The target is 3-hydroxyacyl-ACP dehydratase from Bacteroidota, possibly a single domain of it.

Target sequence: MEYEFIVEINPDDTLFQGHFPGRPVLPGVCTIQIVKECICSVLGKDLHFMNISQCKFIGMVDPQIDNRLTITFSYKNDEEQKTMVNASVSNADRVVSKIKAALV

Starting antibody Fv, heavy chain then light chain, each numbered sequentially from its first residue: VH: QVQLVQSGAEVKKPGASVKVSCKASGYTSTLSYMTWVRQAPGQGLEWMGWIAYYNGNTNYAQRLQGRVTMTTDTSTSTAYMELRSLRSDDTAVYYCARHSLIYGKGGGLQDHPWGQGTLVTVSS VL: DIQMTQSPSSLSASVGDRVTITCRASQSIRTSLNWYQQKPGKAPKLLISAADILDSGVPSRFSGSGSGTDFTLTISSLQPDDFATYYCQQYYGSPWTFGQGTKLEIK

Predicted starting complex, target first:
Amino acid sequence: MEYEFIVEINPDDTLFQGHFPGRPVLPGVCTIQIVKECICSVLGKDLHFMNISQCKFIGMVDPQIDNRLTITFSYKNDEEQKTMVNASVSNADRVVSKIKAALV
Amino acid sequence: QVQLVQSGAEVKKPGASVKVSCKASGYTSTLSYMTWVRQAPGQGLEWMGWIAYYNGNTNYAQRLQGRVTMTTDTSTSTAYMELRSLRSDDTAVYYCARHSLIYGKGGGLQDHPWGQGTLVTVSS
Amino acid sequence: DIQMTQSPSSLSASVGDRVTITCRASQSIRTSLNWYQQKPGKAPKLLISAADILDSGVPSRFSGSGSGTDFTLTISSLQPDDFATYYCQQYYGSPWTFGQGTKLEIK
Repeated sequence: MEYEFIVEINPDDTLFQGHFPGRPVLPGVCTIQIVKECICSVLGKDLHFMNISQCKFIGMVDPQIDNRLTITFSYKNDEEQKTMVNASVSNADRVVSKIKAALV
Repeated sequence: QVQLVQSGAEVKKPGASVKVSCKASGYTSTLSYMTWVRQAPGQGLEWMGWIAYYNGNTNYAQRLQGRVTMTTDTSTSTAYMELRSLRSDDTAVYYCARHSLIYGKGGGLQDHPWGQGTLVTVSS
Repeated sequence: DIQMTQSPSSLSASVGDRVTITCRASQSIRTSLNWYQQKPGKAPKLLISAADILDSGVPSRFSGSGSGTDFTLTISSLQPDDFATYYCQQYYGSPWTFGQGTKLEIK
């Protein structure tokens, strides 16, 4: 089953500030954190990355230009404890990140 | 479904302080703020400030700067708002309300619950 | 501060009517706008976030639109349960100001 979330980025939010003074660009680490938070919200659990098997940053995200991201993901639960996730992050124009990971 | 449960009503004298608690049930995303909003009798809504879960930073309404403190205790999933040097015009219902940066689409998860409100009455 | 001005301040409408409430920001807030419904004695309830995203469990007769400075909440077919006061709120910049409210009365 595929899930879709909208994440709204405020360029003045302190989480997203300071990477480039005067022109904030969303760091790739923040994108990974956003995907994790979406998954945790769906599962109602506080999960953590065990590993990230693929992480591609295909485009830059400038919140001053486009402050909405669409997160789409699917997951499978390993019967023993792992959640295997395949996620894409898009803005209005294109996919900007792809992530494959295991969470526990 | 996340629920926010606030502490009970309080009656205070001018000059005193009040500390309202707001306990969350369920998962709390770190990409969110706890906001505090008050409503005086018969009036509209007034934003008081927020505390960011992901770093503990605060932002307060300028009118309340110096009189308000917002904190979180993640071990108990509880947020607090303390208002000091109370005046009679601080009489209001005080709400905690969560603001999430993450929105589900097509009937997905939304995580913007409000507490039930806490009446604080300041009278001499 | 960013001022939020709602229009109208109050209105009366009949069950089945289409109702439109507007909210104007004193400067661009992009899409950083929430709509709330509040009934007497109750906490506000989020209806719409980010200008046009319907909150979970909110009936599909509610919709939001707009960006920049002009925003609209629409109720496509008014129901008796929709008697309430409606507020917009911007969260683009501190302070996160509310509109003054629109009281909707059912005829």

Every structure and every binding effect described here was computed, not measured in a laboratory.

It is heavy-chain Leu109 to Arg that is being evaluated first, and the resulting binder is predicted to be about as tight a binder of the target as the baseline, so the starting design stays in place. Leu109 sits in the third heavy-chain loop, CDR-H3, where it packs on the target's Phe5, Ser41 and Val42. Arg109 gives up that greasy contact and hydrogen-bonds through its side chain to the backbone of target Ser41. A plausible reading is that the new polar contact roughly pays for the lost hydrophobic one.

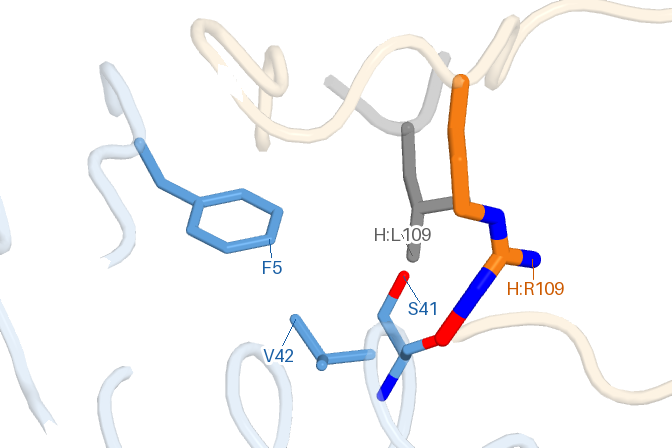
Heavy-chain Leu109 to Arg, with the old side chain in gray, the new one in orange and target residues Phe5, Ser41 and Val42 in blue. Each close-up shows one of several predicted models, with close polar atoms joined by dashes; the text goes by what most predictions agree on, which may be fewer bonds.

When you put heavy-chain Gly104 to Leu into the binder, predicted affinity for the target holds at about the same level, and the baseline is unchanged. Gly104 is also in CDR-H3 and has only marginal contact with target Glu4 and Phe5. Leu104 packs on target Tyr3 and Phe5, and the neighboring heavy-chain Lys105 gains a salt bridge with target Glu4. Against that, heavy-chain Leu101 loses its packing on target Phe16. The added hydrophobic contact may simply be offset by that loss.

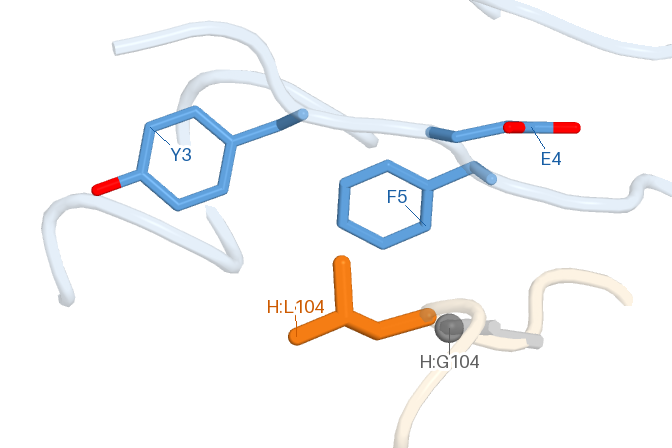
Heavy-chain Gly104 to Leu, shown with target residues Tyr3, Glu4 and Phe5.

Relative to the baseline, heavy-chain Thr30 to Lys is predicted to bind better, and it becomes the new baseline. Thr30, in CDR-H1, hydrogen-bonds to target Glu37 through both its backbone and its side chain. Lys30 keeps the backbone bond, packs its longer side chain on Glu37 and forms a salt bridge with target Asp46. Two contacts elsewhere disappear: heavy-chain Tyr54 to target Asp13, and the backbone of light-chain Tyr91 to target Asn10. The likely source of the gain is charge, since a positive side chain suits a patch holding two acidic residues.

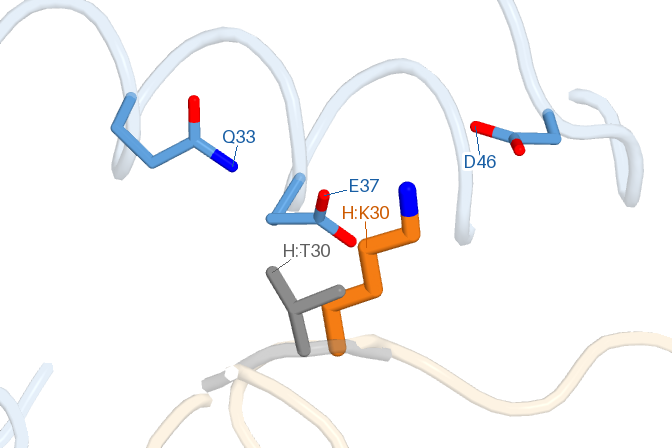
Heavy-chain Thr30 to Lys, shown with target residues Gln33, Glu37 and Asp46.

Next come two replacements together, heavy-chain Lys30 to Asn and light-chain Ala50 to Arg. The double variant's grip on the target is predicted to be looser than before, so Lys30 and Ala50 stay. Asn30 keeps only the backbone bond to target Glu37, losing the salt bridge to Asp46. In CDR-L2, Ala50 offers a backbone hydrogen bond to target Arg68; Arg50 instead packs on target Glu8 and forms a salt bridge with it. Meanwhile, light-chain Asp52 loses its salt bridge with Arg68, and light-chain Ile53 its packing on target Ile6. The losses plausibly outweigh the new ion pair, but the two replacements can't be judged separately.

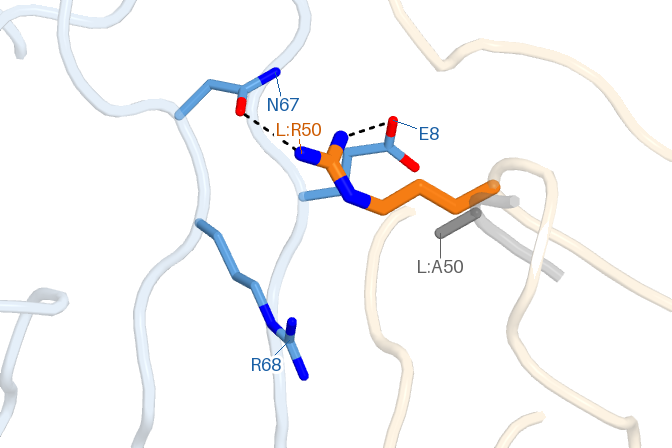
Light-chain Ala50 to Arg, shown with target residues Glu8, Asn67 and Arg68.

All told, the light-chain Arg30 to Gly variant is predicted to bind the target more weakly, and the baseline keeps its arginine. Arg30 lies in CDR-L1, and its side chain hydrogen-bonds to the backbone of target Pro63. Gly30 has no side chain and makes no lasting contact. Light-chain Thr31 picks up a hydrogen bond to target Arg68, yet light-chain Asp52 loses its salt bridge with that same arginine, and light-chain Ile53 comes away from target Ile6. Removing a long polar side chain probably leaves this edge of the interface poorly held.

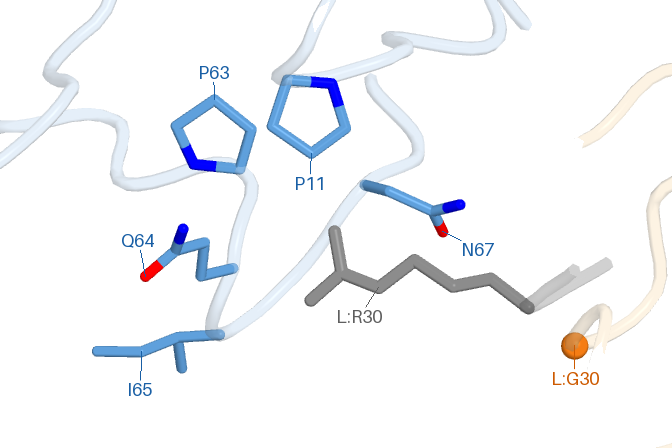
Light-chain Arg30 to Gly, shown with target residues Pro11, Pro63, Gln64, Ile65 and Asn67.

It is heavy-chain Tyr103 to His that is being evaluated now, and the resulting binder is predicted to be a tighter binder of the target than the baseline, which it replaces. Tyr103 is a CDR-H3 residue whose backbone pairs with the backbone of target Ile6, while its side chain packs on Ile6 and hydrogen-bonds to target Glu8. His103 does all of this too, and adds some packing on Glu8. That is a small change, and the contacts alone don't really explain the predicted gain.

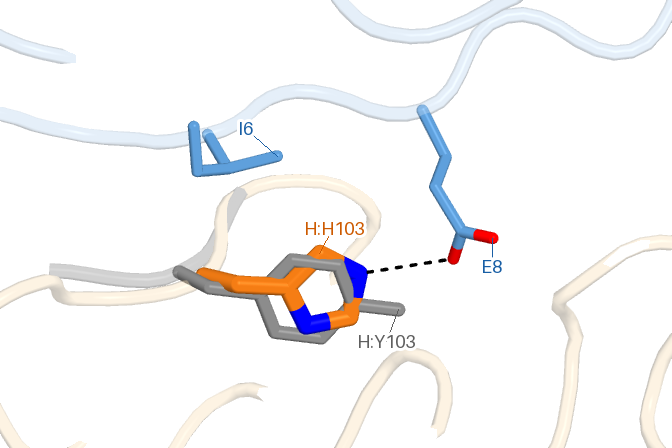
Heavy-chain Tyr103 to His, shown with target residues Ile6 and Glu8.

When you put heavy-chain His103 to Arg into the binder, predicted affinity for the target stays about level, and His103 remains in the baseline. Arg103 keeps the backbone pairing with target Ile6 but loses the packing on Ile6 and both contacts with target Glu8. Elsewhere, light-chain Arg30 gains a hydrogen bond to the backbone of target Gln64. The shared backbone pairing may be what keeps the two versions close. Notably, arginine's positive charge does not produce a salt bridge with Glu8 here.

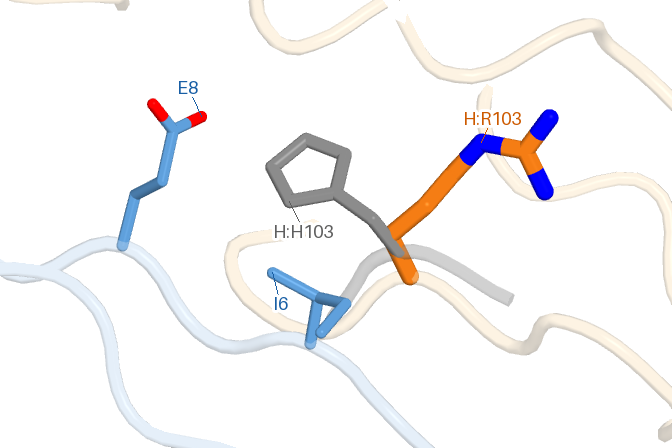
Heavy-chain His103 to Arg, shown with target residues Ile6 and Glu8.

Relative to the baseline, heavy-chain Tyr54 to Arg is predicted to bind about the same, so the tyrosine stays. Tyr54 sits in CDR-H2 and packs on target Leu15. Arg54 packs on Leu15 as well, presumably using the long carbon portion of its side chain, which would explain why so little changes. Light-chain Arg30 also gains contacts with target Gln64, with no visible benefit to the prediction.

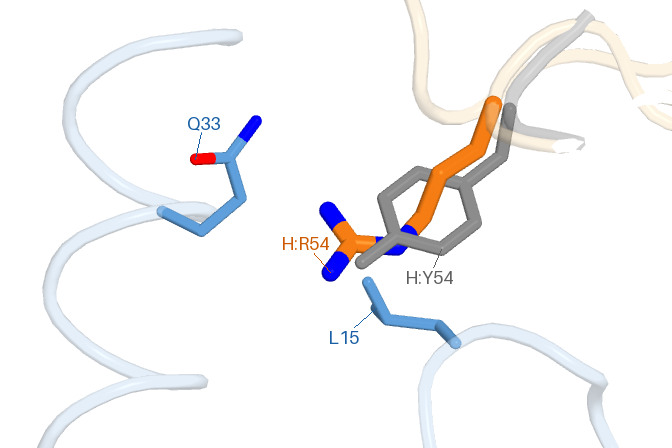
Heavy-chain Tyr54 to Arg, shown with target residues Leu15 and Gln33.

The light-chain Tyr91 to Arg variant's grip on the target is predicted to be looser than before, and the baseline holds on to Tyr91. This CDR-L3 tyrosine both packs on target Glu8 and hydrogen-bonds to it. Arg91 swaps those contacts for a salt bridge with the same glutamate. Other contacts suffer: heavy-chain His103 loses its hydrogen bond to Glu8, heavy-chain Lys30 its packing on target Glu37, and heavy-chain Ile102 its packing on target Val7. One ion pair probably doesn't make up for losing the aromatic ring and those neighboring contacts.

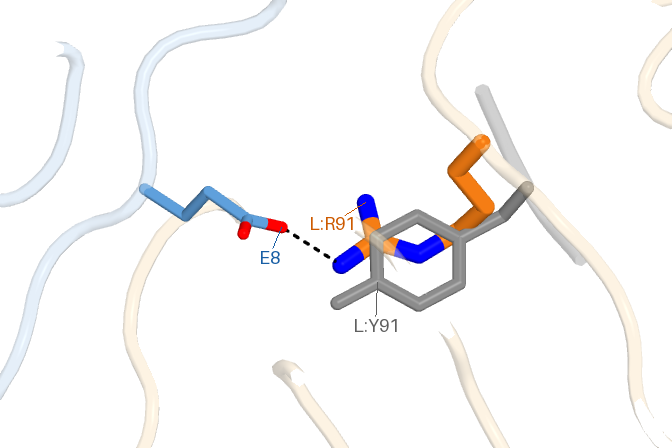
Light-chain Tyr91 to Arg, shown with target residue Glu8.

All told, the light-chain Ile53 to Leu variant is predicted to bind the target about equally well, and the baseline doesn't change. Ile53, in CDR-L2, packs on target Ile6, and Leu53 does the same. The two side chains are similar in size and equally greasy, so a near-tie is what you would expect from a simple hydrophobic contact.

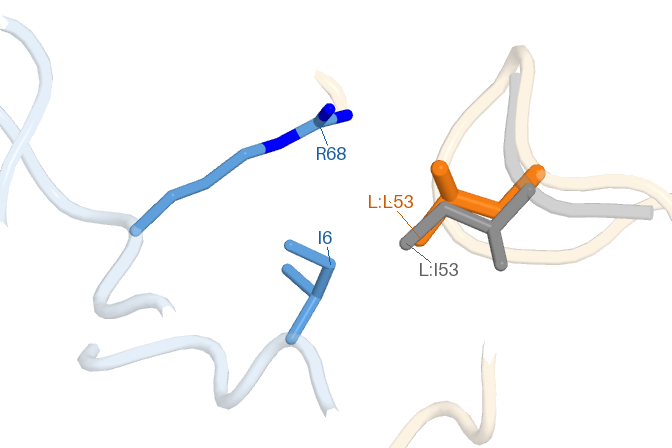
Light-chain Ile53 to Leu, shown with target residues Ile6 and Arg68.

It is a pair that is being evaluated next, heavy-chain Tyr27 to Ile with light-chain Thr31 to Arg, and the resulting binder is predicted to be a looser binder of the target than the baseline, which stands. Tyr27, in CDR-H1, hydrogen-bonds to target Glu37 and packs on target Cys40, Ser41, Gly44, Lys45 and Asp46. Ile27 reaches only Gly44 and Lys45. In CDR-L1, Thr31 has slight contact with target Glu8, Asn67 and Arg68, whereas Arg31 puts a positive charge near the positive Arg68. Lost aromatic surface and charge repulsion could both contribute; the pairing hides their shares.

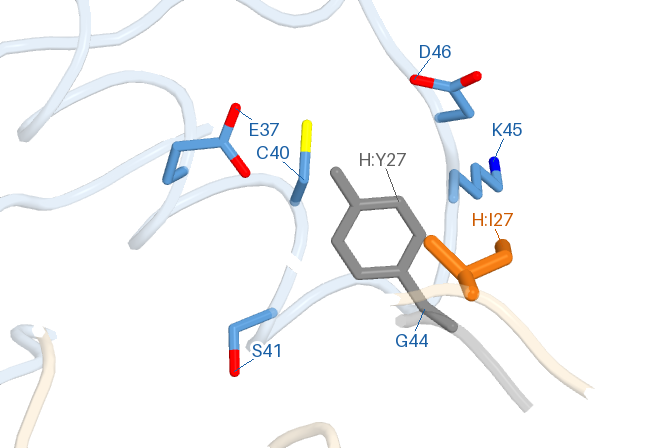
Heavy-chain Tyr27 to Ile, shown with target residues Glu37, Cys40, Ser41, Gly44, Lys45 and Asp46.

When you put heavy-chain Ser29 to Ala into the binder, predicted affinity for the target holds roughly steady, and Ser29 is kept. This CDR-H1 serine hydrogen-bonds to target Glu37, while Ala29 has only marginal contact there. On the light chain, Arg30 gains a hydrogen bond to the backbone of target Gln64, and Ser32 gains one to target Asn10. Those gains may cover the loss, or the serine's bond may be worth little, given that Glu37 has other partners.

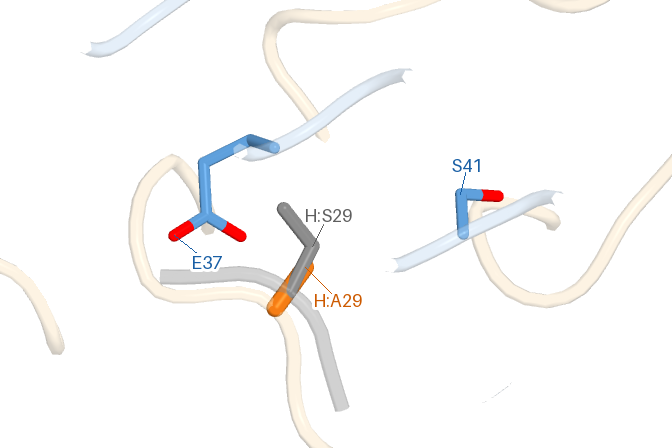
Heavy-chain Ser29 to Ala, shown with target residues Glu37 and Ser41.

Relative to the baseline, the combination of heavy-chain Gly104 to Ala and heavy-chain Gly106 to Tyr is predicted to bind better, and both replacements enter the new baseline. Both positions are in CDR-H3. Ala104 packs on target Phe5, where Gly104 had little contact. Gly106 has no lasting contact, while Tyr106 packs on target Glu2 and pairs backbone to backbone with target Glu4. Extra contact along this strand is the likely source of the gain. Leucine at 104 was roughly neutral by itself in the earlier background, but nothing here separates alanine's contribution from tyrosine's.

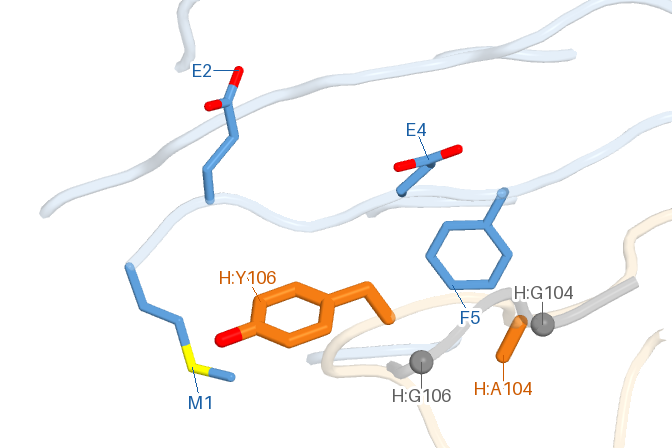
Heavy-chain Gly104 to Ala and Gly106 to Tyr, shown with target residues Met1, Glu2, Glu4 and Phe5.

Heavy-chain Tyr54 to Arg returns, this time with light-chain Gly93 to Ile. The double variant's grip on the target is predicted to be neither clearly tighter nor clearly looser than before, so neither replacement is adopted. Arg54 again packs on target Leu15, just as Tyr54 does. In CDR-L3, Gly93 has slight contact with target Asp12, and Ile93 packs on target Pro11 instead. That extra greasy contact seems to add little, at least in this pairing.

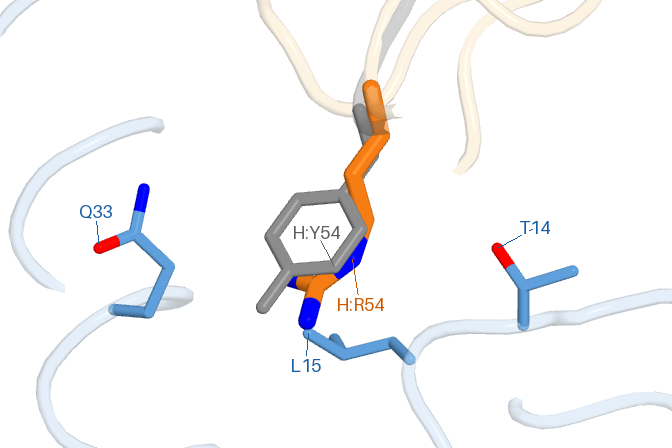
Heavy-chain Tyr54 to Arg, shown with target residues Thr14, Leu15 and Gln33.

All told, the variant carrying heavy-chain Ser29 to Leu and heavy-chain Leu101 to Gln is predicted to bind the target about as strongly as before, and the baseline is retained. Leu29 trades the serine's hydrogen bond to target Glu37 for packing on target Ser41. Gln101, in CDR-H3, packs on target Asp13, where Leu101 made only loose contacts. Around them, heavy-chain Tyr27 loses its bond to Glu37 and Tyr106 its packing on target Glu2, while heavy-chain Leu31 and Tyr33 gain hydrogen bonds. Gains and losses appear to balance.

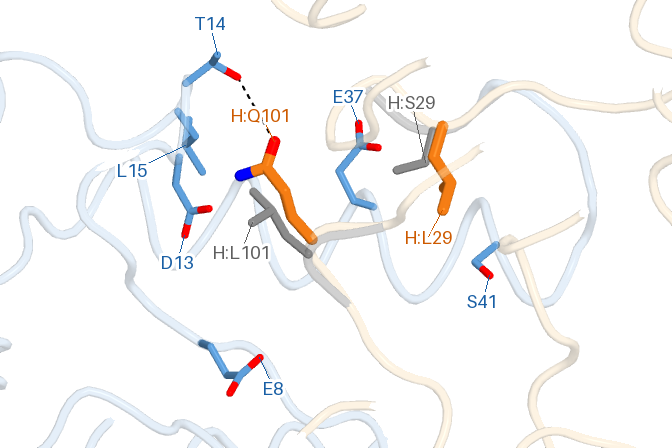
Heavy-chain Ser29 to Leu and Leu101 to Gln, shown with target residues Glu8, Asp13, Thr14, Leu15, Glu37 and Ser41.

It is heavy-chain Leu31 to Arg that is being evaluated here, and the resulting binder is predicted to be a looser binder of the target than the baseline, so Leu31 stays. This CDR-H1 leucine packs on target Leu15, Ile34 and Glu37. Arg31 still packs on Leu15 and Glu37 and hydrogen-bonds to target Gln33, but it loses Ile34. Heavy-chain Lys105 also loses its salt bridge with target Glu4. A charged side chain is probably a poor fit for a spot lined by Leu15 and Ile34.

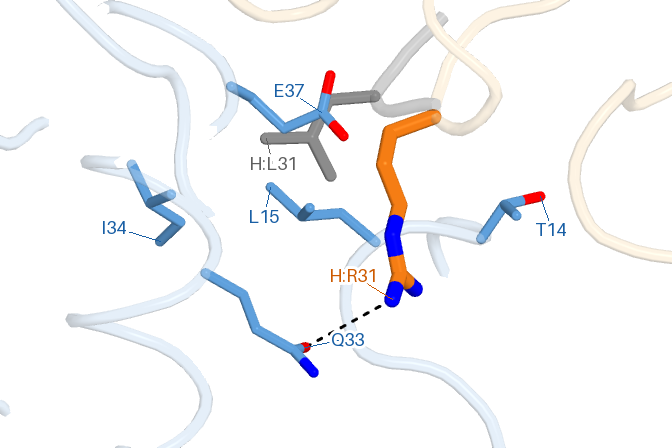
Heavy-chain Leu31 to Arg, shown with target residues Thr14, Leu15, Gln33, Ile34 and Glu37.

When you put light-chain Asp52 to Gln into the binder, predicted affinity for the target falls, and the baseline keeps Asp52. This CDR-L2 aspartate forms a salt bridge with target Arg68. Gln52 is polar but uncharged, and it has only marginal contact with that arginine. Losing the charge pairing is the likely reason for the drop.

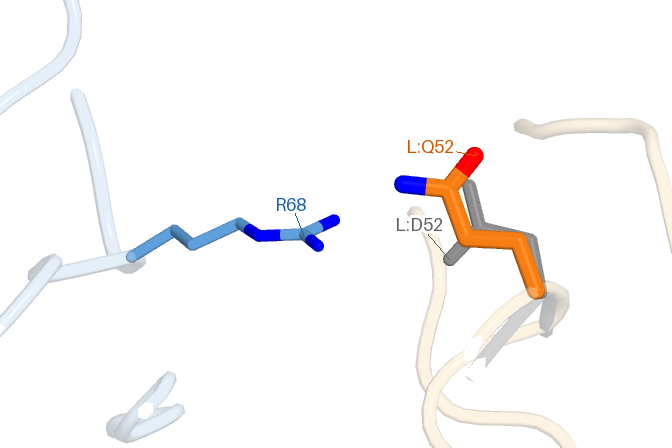
Light-chain Asp52 to Gln, shown with target residue Arg68.

The best design overall therefore carries four heavy-chain replacements, Thr30 to Lys, Tyr103 to His, Gly104 to Ala and Gly106 to Tyr, on an unchanged light chain. It is predicted to bind far more tightly than the starting design, and its modelled interface is a confident one.

Final design, heavy chain then light chain: VH: QVQLVQSGAEVKKPGASVKVSCKASGYTSKLSYMTWVRQAPGQGLEWMGWIAYYNGNTNYAQRLQGRVTMTTDTSTSTAYMELRSLRSDDTAVYYCARHSLIHAKYGGLQDHPWGQGTLVTVSS VL: DIQMTQSPSSLSASVGDRVTITCRASQSIRTSLNWYQQKPGKAPKLLISAADILDSGVPSRFSGSGSGTDFTLTISSLQPDDFATYYCQQYYGSPWTFGQGTKLEIK

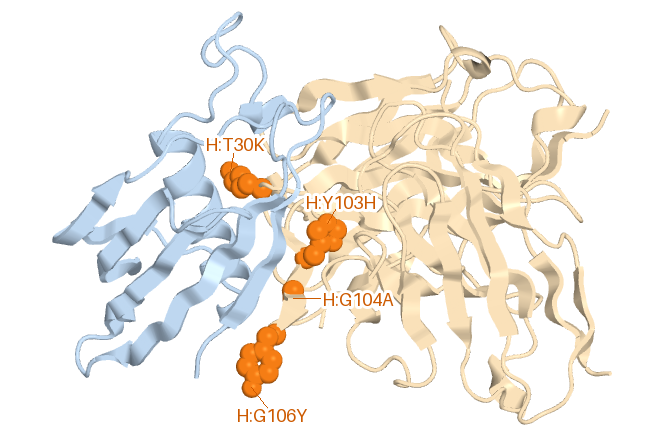
The whole final complex, with the target in pale blue, the binder in pale orange and the side chains that differ from the start as orange spheres.

What does this target want from a binder? The predictions favor a CDR-H3 that runs along the target's Glu4 to Glu8 strand, pairing backbone to backbone. Histidine at heavy-chain 103 is favored over tyrosine, though arginine comes out about equal to histidine. Small Ala104 with aromatic Tyr106 is favored as a pair, their separate contributions unknown.

Around target Glu37 and Asp46, the predictions favor a positive side chain at heavy-chain 30, with lysine ahead of threonine. Next to it, position 31 should stay greasy, since arginine is predicted to cost affinity. Tyr27 looks worth keeping for its broad contacts, although its replacement was only modelled alongside another.

On the light chain, the predictions favor a negative charge at 52 to meet target Arg68, an arginine at 30 to reach the backbone around Pro63 and Gln64, and the aromatic Tyr91 against Glu8. At position 53, isoleucine and leucine serve about equally well against Ile6. Be wary of adding positive charge near Arg68: both variants that did so are predicted to be weaker, though each carried a second replacement.

Heavy-chain 54 and 109 look tolerant, accepting arginine in place of tyrosine or leucine at little predicted cost, and Ser29 can become alanine. The broader lesson is that a new salt bridge is predicted to help when it adds to existing contacts, as with Lys30, and not when it replaces good ones, as with Arg91.